# Changes to an antibody Fv against a Zn-dependent oxidoreductase

The target is a Zn-dependent oxidoreductase from Halobacteria.

Target sequence, possibly one domain of the protein: MTESDSTPSIECTLSADERTERAEHIRSALGDRYEGVTERENGYTLRFDGSDETLAALATFVANERQCCSFAEYAIDVSPPYEETWLTITGPDGTKSVFEGLSDRLDETEGTD

Starting Fv, with the heavy (HC) and light (LC) chains each numbered sequentially: VH: QVQLQESGPGLVKPSETLSLTCTVSGFPVEDYRMHWVRQAPGKGLEWLGVIRYRGRTNYNTPFTSRLTISVDTSKNQFSLKLSSVTAADTAVYYCARRKSRGLDHWGQGTLVTVSS VL: EIVLTQSPDFQSVTPKEKVTITCRASQSVGSSLHWYQQKPDQSPKLLIKHASELLSGIPSRFSGSGSGTDFTLTINSLEAEDAATYYCQQSRSRPTTFGQGTKLEIK

A model of the two together, with the target as the first chain:
């Protein structure tokens, strides 16, 4: 392919309306379960409570997110004593910019921060 | 083991700035939302504010013009500055960590008296 | 701002009795309501998060229930060490707010 075709898109493929709907679903499903975020060199680790419901919601989130942001690697980490479940999102240069607002979306429960 | 400890002057003169530091151990301070809460003698708990990822802050409305919360990740500390204090700011000041929407660990509290 | 109103403000109780403390929110907080115990001259201690989730190490005589606007903290068979002031807190909406407190004393 051309030079442009050999460079994968670093942007999520969702429209503005789809991003808004996705953000409300994320907040509804995961916002109460969200603990915090650790910045990585090439991404973020988001930390959540360790409940079974959270793990299921994270799996659903990843299944949906990888469809539109297929440039990213997603890892769900579950370790004893299961106090927290971690979601790590990493990828090539530019991945952090795509996901930098995710912690703010999870942290919003009823209004602007 | 998770520990929080407030430190700072116990006496502050009216109109000056109250300055406190919370030293945190057992976790990186930048990984959690960190809160300040105070309690005037014989009164209930009053939330002051929170500092979160990238140093973003939210302050309780009465304090927005006087309160600054900041973090020093190299020392694993976060701090409170409350300017233009009056006798009404006399209280025990607590730092606390938020986990799973609750404040799961608190410091021991430090009494700050505002008096001439 | 969401106002939390606790009831009662004060209660003198006999050991082994069941104690019920209520917290009413001025608007729905879902399940984002938490309970704290504060003994004299001590910092608050989280007992129950998310309306009904008991923290590890808290005696099973403590329980919480409710959602929306009406919440209850229950102590089944009060012990002398439970003499304290109890606070509810909502984390649904900023600013997070506390109830005015309920003081329990032993008769």
């Amino acid at each position: 392919m051309t030079e442009s075709d050999s460079t994968p898109s670093i942007e999520c493929t969702l429209s503005a309306d789809e991003r808004t709907e996705r953000a409300e679903h994320i907040r509804s499903a995961l916002g109460d379960r969200y603990e915090g975020v650790t910045e990585r060199e090439n991404g973020y680790t988001l930390r959540f409570d360790g409940s079974d419901e959270t793990l299921a919601a994270l799996a659903t989130f990843v299944a949906n997110e990888r469809q539109c942001c297929s440039f990213a690697e997603y890892a769900i980490d579950v370790s004893p004593p299961y106090e927290e479940t971690w979601l790590t999102i990493t990828g090539p240069d530019g991945t952090k910019s795509v996901f930098e607002g995710l912690s703010d979306r999870l942290d919003e429960t009823e209004g602007t921060d | 083991q998770v520990q929080l400890q407030e430190s700072g002057p116990g006496l502050v003169k009216p109109s000056e700035t109250l300055s406190l530091t919370c030293t945190v151990s057992g976790f990186p301070v930048e990984d959690y939302r960190m809160h300040w809460v105070r309690q005037a003698p014989g009164k209930g708990l009053e939330w002051l504010g929170v500092i979160r990822y990238r140093g973003r802050t939210n302050y309780n409305t009465p304090f927005t013009s006087r309160l600054t919360i900041s973090v020093d990740t190299s020392k694993n500390q976060f701090s409170l500055k409350l300017s233009s204090v009056t006798a009404a700011d006399t209280a025990v000041y607590y730092c606390a960590r938020r986990k799973s929407r609750g404040l799961d660990h608190w410091g021991q509290g430090t009494l700050v008296t505002v008096s001439s | 701002e969401i106002v939390l109103t606790q009831s009662p403000d004060f209660q003198s109780v006999t050991p082994k009795e069941k104690v019920t403390i209520t917290c009413r929110a001025s608007q729905s907080v879902g399940s984002s309501l938490h309970w704290y115990q504060q003994k004299p001259d001590q910092s608050p201690k989280l007992l129950i998060k998310h309306a009904s989730e008991l923290l590890s190490g808290i005696p099973s005589r403590f329980s919480g229930s409710g959602s929306g606007t009406d919440f209850t903290l229950t102590i089944n068979s009060l012990e002398a060490e439970d003499a304290a002031t109890y606070y509810c807190q909502q984390s649904r909406s900023r600013p997070t707010t506390f109830g005015q407190g309920t003081k329990l004393e032993i008769k």

All structures and effects on binding come from a computational model, and none is measured.

## Mutant 1: HC Arg54Asn

Replacing HC Arg54 in CDR-H2 with asparagine is predicted to be harmful. The change removes a positive charge, but the model cannot place either Fv reliably on the target, so contacts offer no explanation. The starting design remains the template.

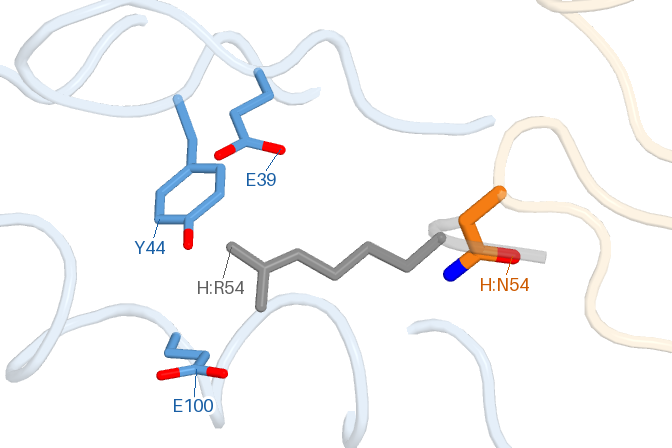
HC Arg54Asn, with the old side chain in gray, the new one in orange, and target Glu39, Tyr44 and Glu100 in blue. In every panel, a dashed line is a polar contact in that particular model; the text counts only contacts that most of the models share.

## Mutant 2: HC Arg54Tyr

With tyrosine in place of HC Arg54, predicted affinity decreases. The placement is still uncertain, and an aromatic ring, like the small amide, fails to stand in for arginine.

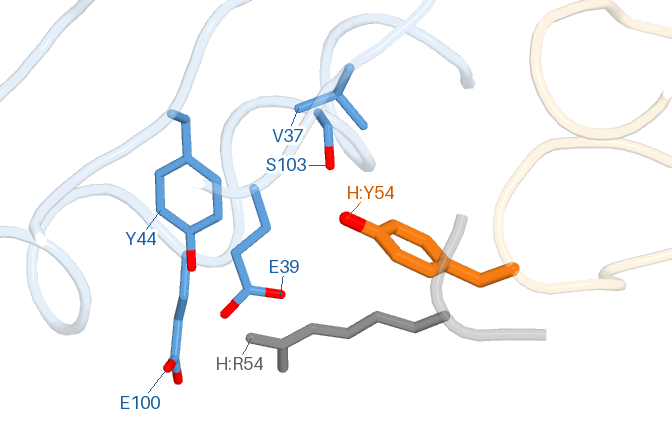
HC Arg54Tyr with target Val37, Glu39, Tyr44, Glu100 and Ser103.

## Mutant 3: HC Arg52Ser

The CDR-H2 mutant HC Arg52Ser is less likely to bind, by the model. A long cation gives way to a short hydroxyl side chain, but there is no dependable complex in which to trace the loss. The template keeps arginine.

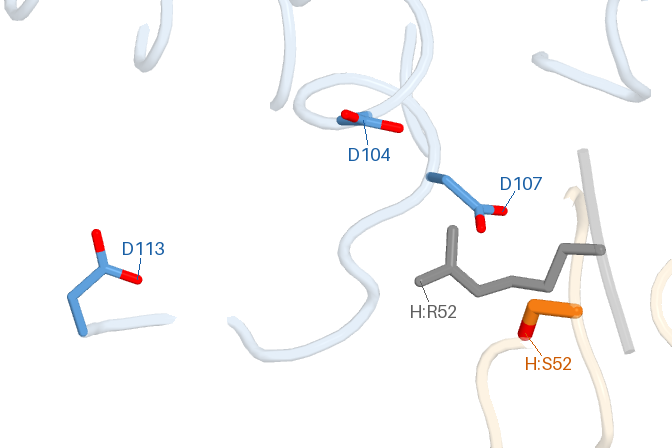
HC Arg52Ser with target Asp104, Asp107 and Asp113.

## Mutant 4: HC Arg101Lys

HC Arg101Lys, in CDR-H3, is predicted to be harmless. It preserves the charge but does not settle how the Fv sits on the target, and it is not carried forward.

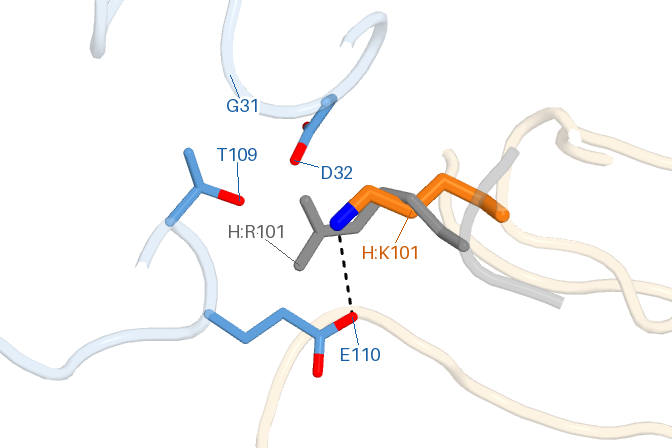
HC Arg101Lys with target Gly31, Asp32, Thr109 and Glu110.

## Mutant 5: HC Arg33Ile

Changing HC Arg33 in CDR-H1 to isoleucine increases predicted affinity greatly. The model now finds a definite binding mode, with HC Ile33 resting against target Tyr34. A compact hydrophobic side chain probably suits this aromatic neighbor better than a long, charged one that is costly to bury. This mutant becomes the template.

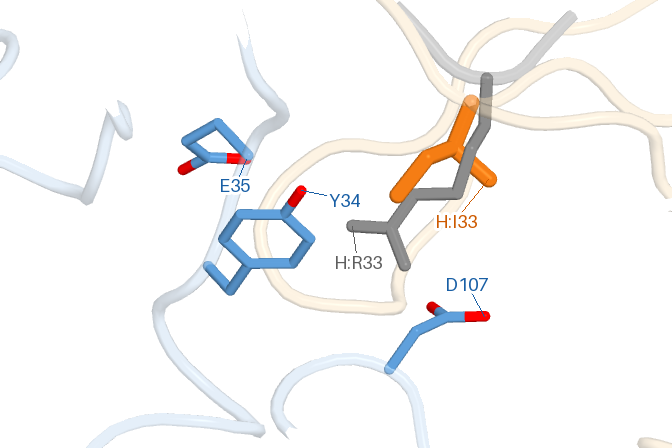
HC Arg33Ile with target Tyr34, Glu35 and Asp107.

## Mutant 6: HC Tyr53Leu

HC Tyr53Leu, in CDR-H2, is predicted to be very harmful. The tyrosine lies against target Val37, Glu39 and Tyr44 and hydrogen-bonds to Glu39. Leucine cannot make that bond and instead meets target Tyr34, Gly36 and Val37.

The effects spread: HC Asp31 leaves target Thr38, HC Ile33 leaves target Tyr34, and HC Arg54 loses its salt bridge to target Glu100. A new hydrogen bond from HC Tyr32 to target Arg47 evidently does not compensate, and the change is dropped.

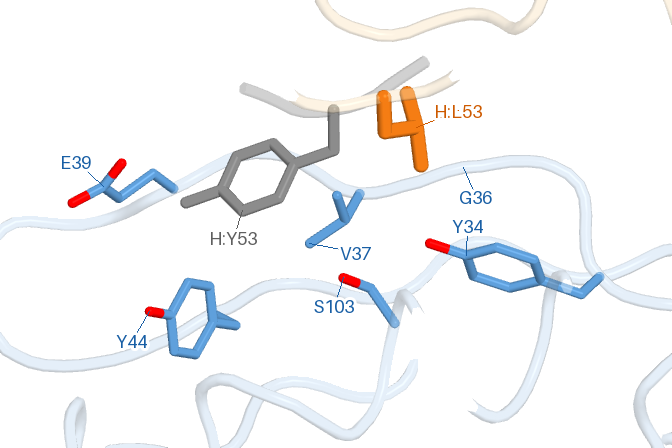
HC Tyr53Leu with target Tyr34, Gly36, Val37, Glu39 and Tyr44.

## Mutant 7: HC Arg54His

Predicted affinity decreases sharply with HC Arg54His. In the template, the arginine forms a salt bridge with target Glu100 and a hydrogen bond to target Tyr44. Histidine, shorter and mostly neutral, only grazes target Glu39. Packing is also lost between HC Ile33 and target Tyr34, and between LC Arg94 and target Thr109. Together with the asparagine and tyrosine mutants, this suggests a need for both reach and positive charge.

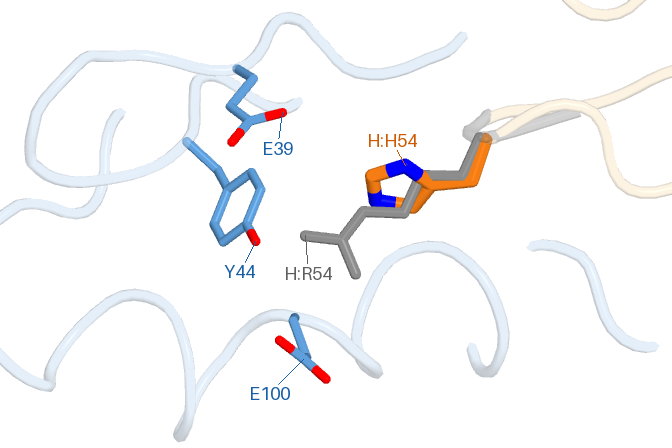
HC Arg54His with target Glu39, Tyr44 and Glu100.

## Mutant 8: HC Tyr53His

Histidine in place of HC Tyr53 leaves predicted affinity about the same. Its packing narrows to target Val37, but it retains the hydrogen bond to target Glu39. Given the leucine result, a ring that can bond to this carboxylate appears to matter more than broad packing. The template keeps tyrosine.

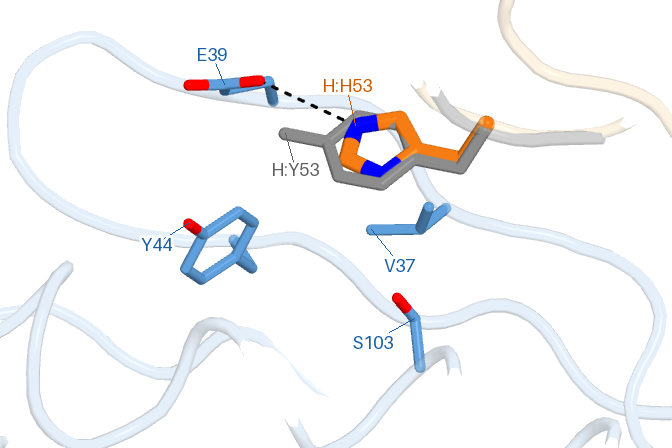
HC Tyr53His with target Val37, Glu39, Tyr44 and Ser103.

## Mutant 9: HC Arg98Tyr

By the model, the CDR-H3 mutant HC Arg98Tyr is far less likely to bind. Arginine pairs with target Asp107, whereas with tyrosine the Fv no longer has a reliable placement. Either lost charge or ring bulk could be responsible, and this mutant cannot separate them.

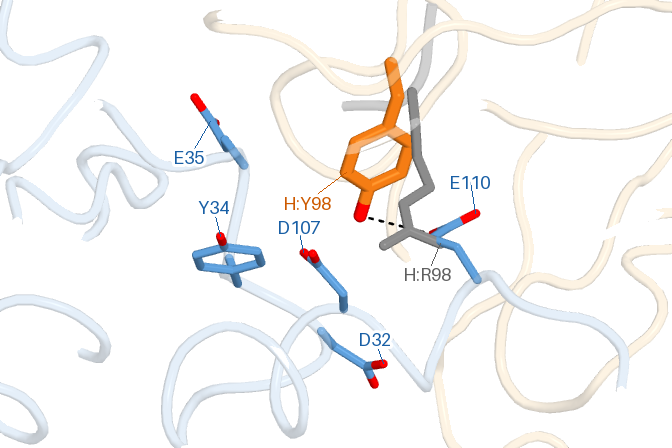
HC Arg98Tyr with target Asp32, Tyr34, Glu35, Asp107 and Glu110.

## Mutant 10: HC Arg101Tyr

Exchanging HC Arg101 for tyrosine is predicted to be severely harmful. The arginine lies against target Asp32 and Asp107, forms a salt bridge with Asp32, and hydrogen-bonds to the target backbone at Gly31, Leu106, Asp107 and Glu108. With tyrosine, the binding mode becomes uncertain, probably because a neutral hydroxyl cannot replace the guanidinium's spread of donors.

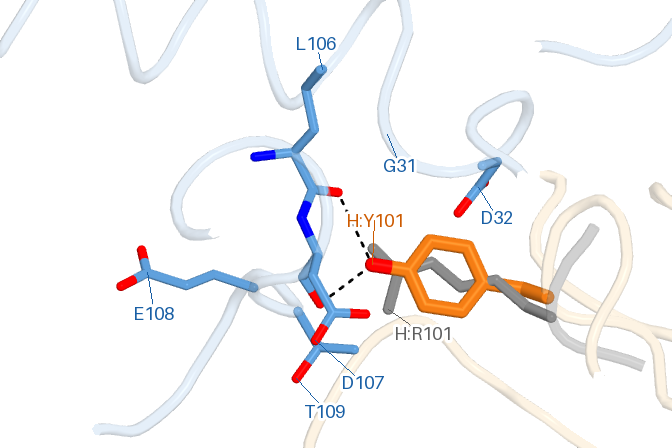
HC Arg101Tyr with target Gly31, Asp32, Leu106, Asp107 and Glu108.

## Mutant 11: HC Ile33Tyr

HC Ile33Tyr brings a large decrease in predicted affinity. Tyrosine keeps the contact with target Tyr34 and adds packing and a hydrogen bond at target Asp107. HC Arg101 gains a salt bridge to that aspartate but loses its packing there and its bond to the backbone of target Glu108. HC Asp31 also comes away from target Thr38. The larger ring seems to disturb its neighbors, so isoleucine stays.

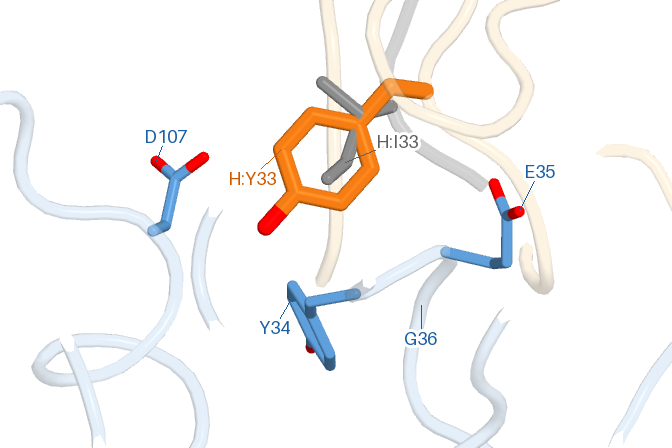
HC Ile33Tyr with target Tyr34, Glu35, Gly36 and Asp107.

## Mutant 12: HC Arg52Ser

On the template carrying HC Ile33, HC Arg52Ser is again predicted to be harmful. Arginine sits against target Asp107 and forms a salt bridge with it, while serine offers only a hydrogen bond. A small neutral donor is apparently a poorer partner for this carboxylate.

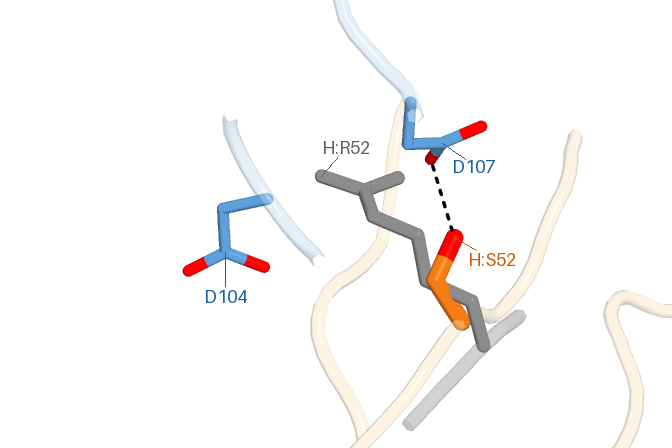
HC Arg52Ser with target Asp104 and Asp107.

## Mutant 13: LC Ser91Gly

The CDR-L3 mutant LC Ser91Gly is about as likely to bind as the template, by the model. Serine only brushes target Thr109, and glycine has no consistent contact. Elsewhere, framework residue LC Lys49 gains a salt bridge to target Asp49, while LC Ser32 loses its hydrogen bond to target Asp32. These may offset each other, and the change is not kept.

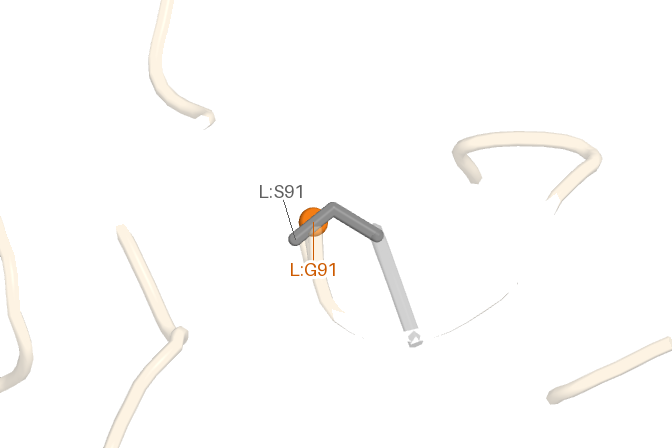
LC Ser91Gly, with no target residue near enough to be drawn.

## Mutant 14: LC Arg94Trp

With LC Arg94Trp in CDR-L3, predicted affinity decreases steeply. Arginine engages target Asp107 through a salt bridge and a hydrogen bond to its backbone, and leans on target Thr109. Tryptophan makes only glancing contact with target Asp107, Glu108 and Thr112, and HC Tyr53 loses its packing against target Glu39. This acidic stretch seems to favor a flexible cation over a rigid aromatic surface.

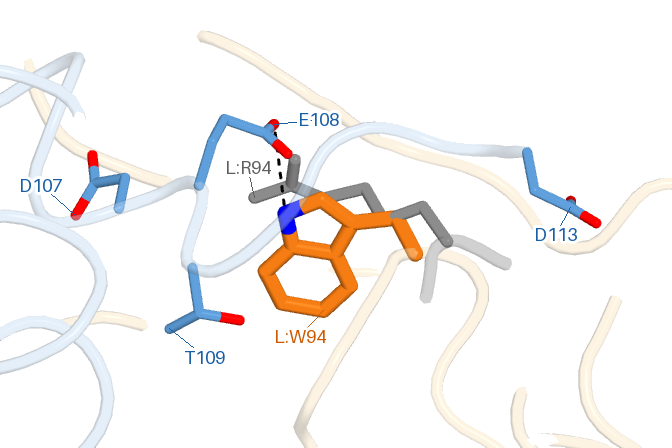
LC Arg94Trp with target Asp107, Glu108, Thr109 and Asp113.

## Mutant 15: HC Arg56Asn

HC Arg56Asn, in CDR-H2, makes the Fv much less likely to bind, by the model. Arginine lies along target Asp104 in a salt bridge, whereas the shorter, neutral asparagine hardly reaches it. HC Ile33 also loses contact with target Tyr34, suggesting that the ion pair helps seat the neighboring loop.

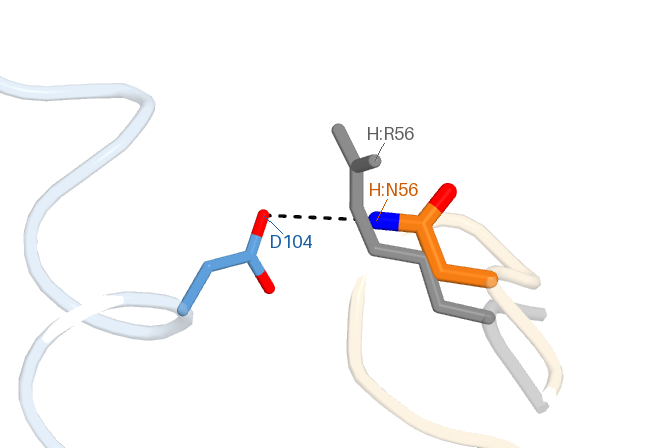
HC Arg56Asn with target Asp104.

## Mutant 16: LC Ser93Lys

Lysine in place of LC Ser93, in CDR-L3, is predicted to be harmless. Serine skims target Thr109 and Glu110, while lysine rests against Glu110 without forming a salt bridge. LC Arg94 gains an ion pair with target Asp113 but gives up its packing against target Thr109. The added charge brings no clear net benefit, so serine remains.

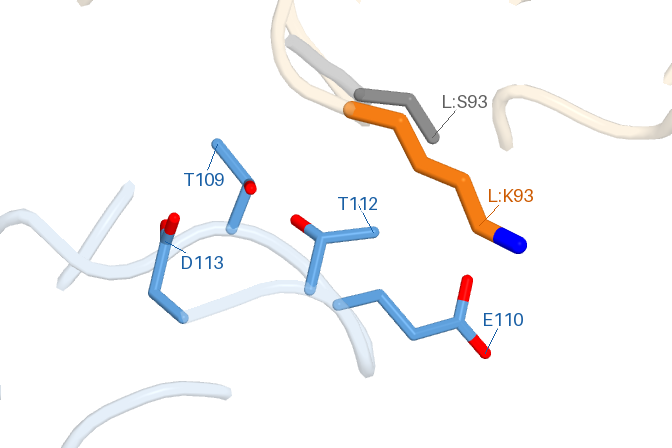
LC Ser93Lys with target Thr109, Glu110, Thr112 and Asp113.

## Mutant 17: HC Arg98Asn

HC Arg98Asn is predicted to be helpful. The arginine's salt bridge to target Asp107 disappears, and asparagine only lightly touches target Tyr34 and Glu35. LC Lys49 gains a salt bridge to target Asp49, but that also appears in LC Ser91Gly without a net gain, so the contacts do not fully explain the result.

Target Asp107 already pairs with HC Arg52 and LC Arg94, and a smaller neutral residue may relieve crowding nearby. That would also fit the poor result with bulky tyrosine. This mutant becomes the template.

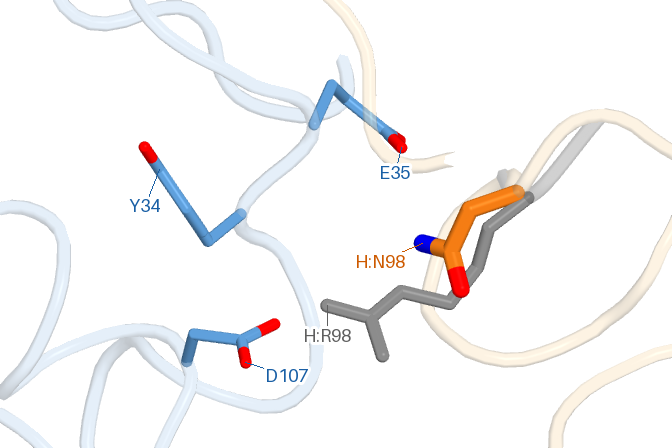
HC Arg98Asn with target Tyr34, Glu35 and Asp107.

## Mutant 18: HC Arg52Tyr

Predicted affinity decreases when HC Arg52 becomes tyrosine. The ring still lies against target Asp107 but cannot form a salt bridge. LC Arg94 also loses its ion pair with that aspartate, although HC Arg56 gains one. As with serine, contact without charge appears insufficient, and the template keeps arginine.

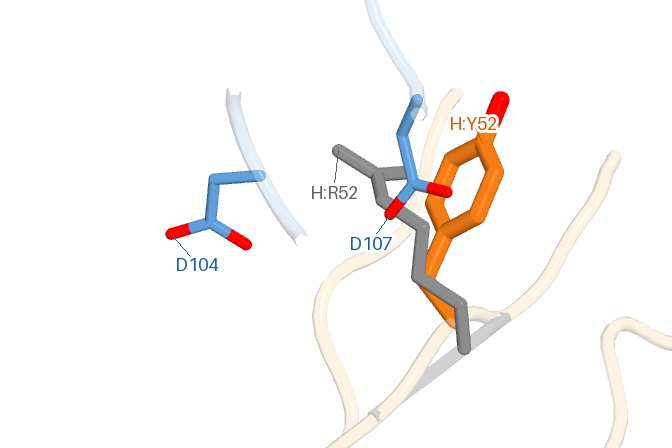
HC Arg52Tyr with target Asp104 and Asp107.

## The resulting design

The best design carries HC Arg33Ile and HC Arg98Asn. Its interface is modelled with confidence, and its predicted affinity is far above that of the starting Fv.

Final sequence: VH: QVQLQESGPGLVKPSETLSLTCTVSGFPVEDYIMHWVRQAPGKGLEWLGVIRYRGRTNYNTPFTSRLTISVDTSKNQFSLKLSSVTAADTAVYYCARNKSRGLDHWGQGTLVTVSS VL: EIVLTQSPDFQSVTPKEKVTITCRASQSVGSSLHWYQQKPDQSPKLLIKHASELLSGIPSRFSGSGSGTDFTLTINSLEAEDAATYYCQQSRSRPTTFGQGTKLEIK

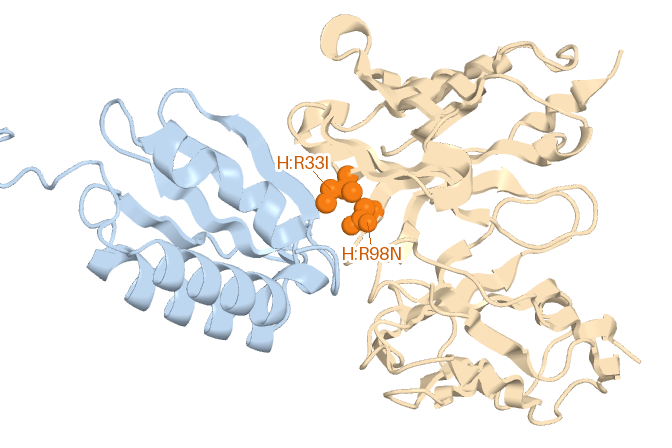
The whole final complex, with the target in pale blue, the binder in pale orange, and the side chains from HC Arg33Ile and HC Arg98Asn as orange spheres.

## What this target wants from a binder

The predictions favor well-placed arginines against a largely acidic surface. HC Arg52 and LC Arg94 pair with target Asp107, HC Arg56 with target Asp104, and HC Arg101 with target Asp32 and the nearby backbone. Lysine at HC 101 is tested only in the poorly placed starting design, so its fit to this interface is unknown. HC Arg54 beats every replacement tried, although its bridge to target Glu100 is not among the final design's main contacts.

Beside target Tyr34, the model prefers a compact hydrophobic residue at HC 33. At HC 53 it favors a ring that hydrogen-bonds to target Glu39, either tyrosine or histidine, and at HC 98 it favors small, neutral asparagine. Untested positions also contribute contacts, including HC Asp31 with target Val37 and Thr38, HC Ser100 with target Glu35, LC Glu53 with target Arg33, and LC Arg92 with target Glu110. LC 91 and LC 93 tolerate the changes tried.

The predictions argue against large aromatics at HC 33, HC 98, HC 101 and LC 94, leucine at HC 53, and neutral replacements for the CDR-H2 arginines. They also give no support to adding positive charge indiscriminately: even against this acidic site, both retained changes remove an arginine.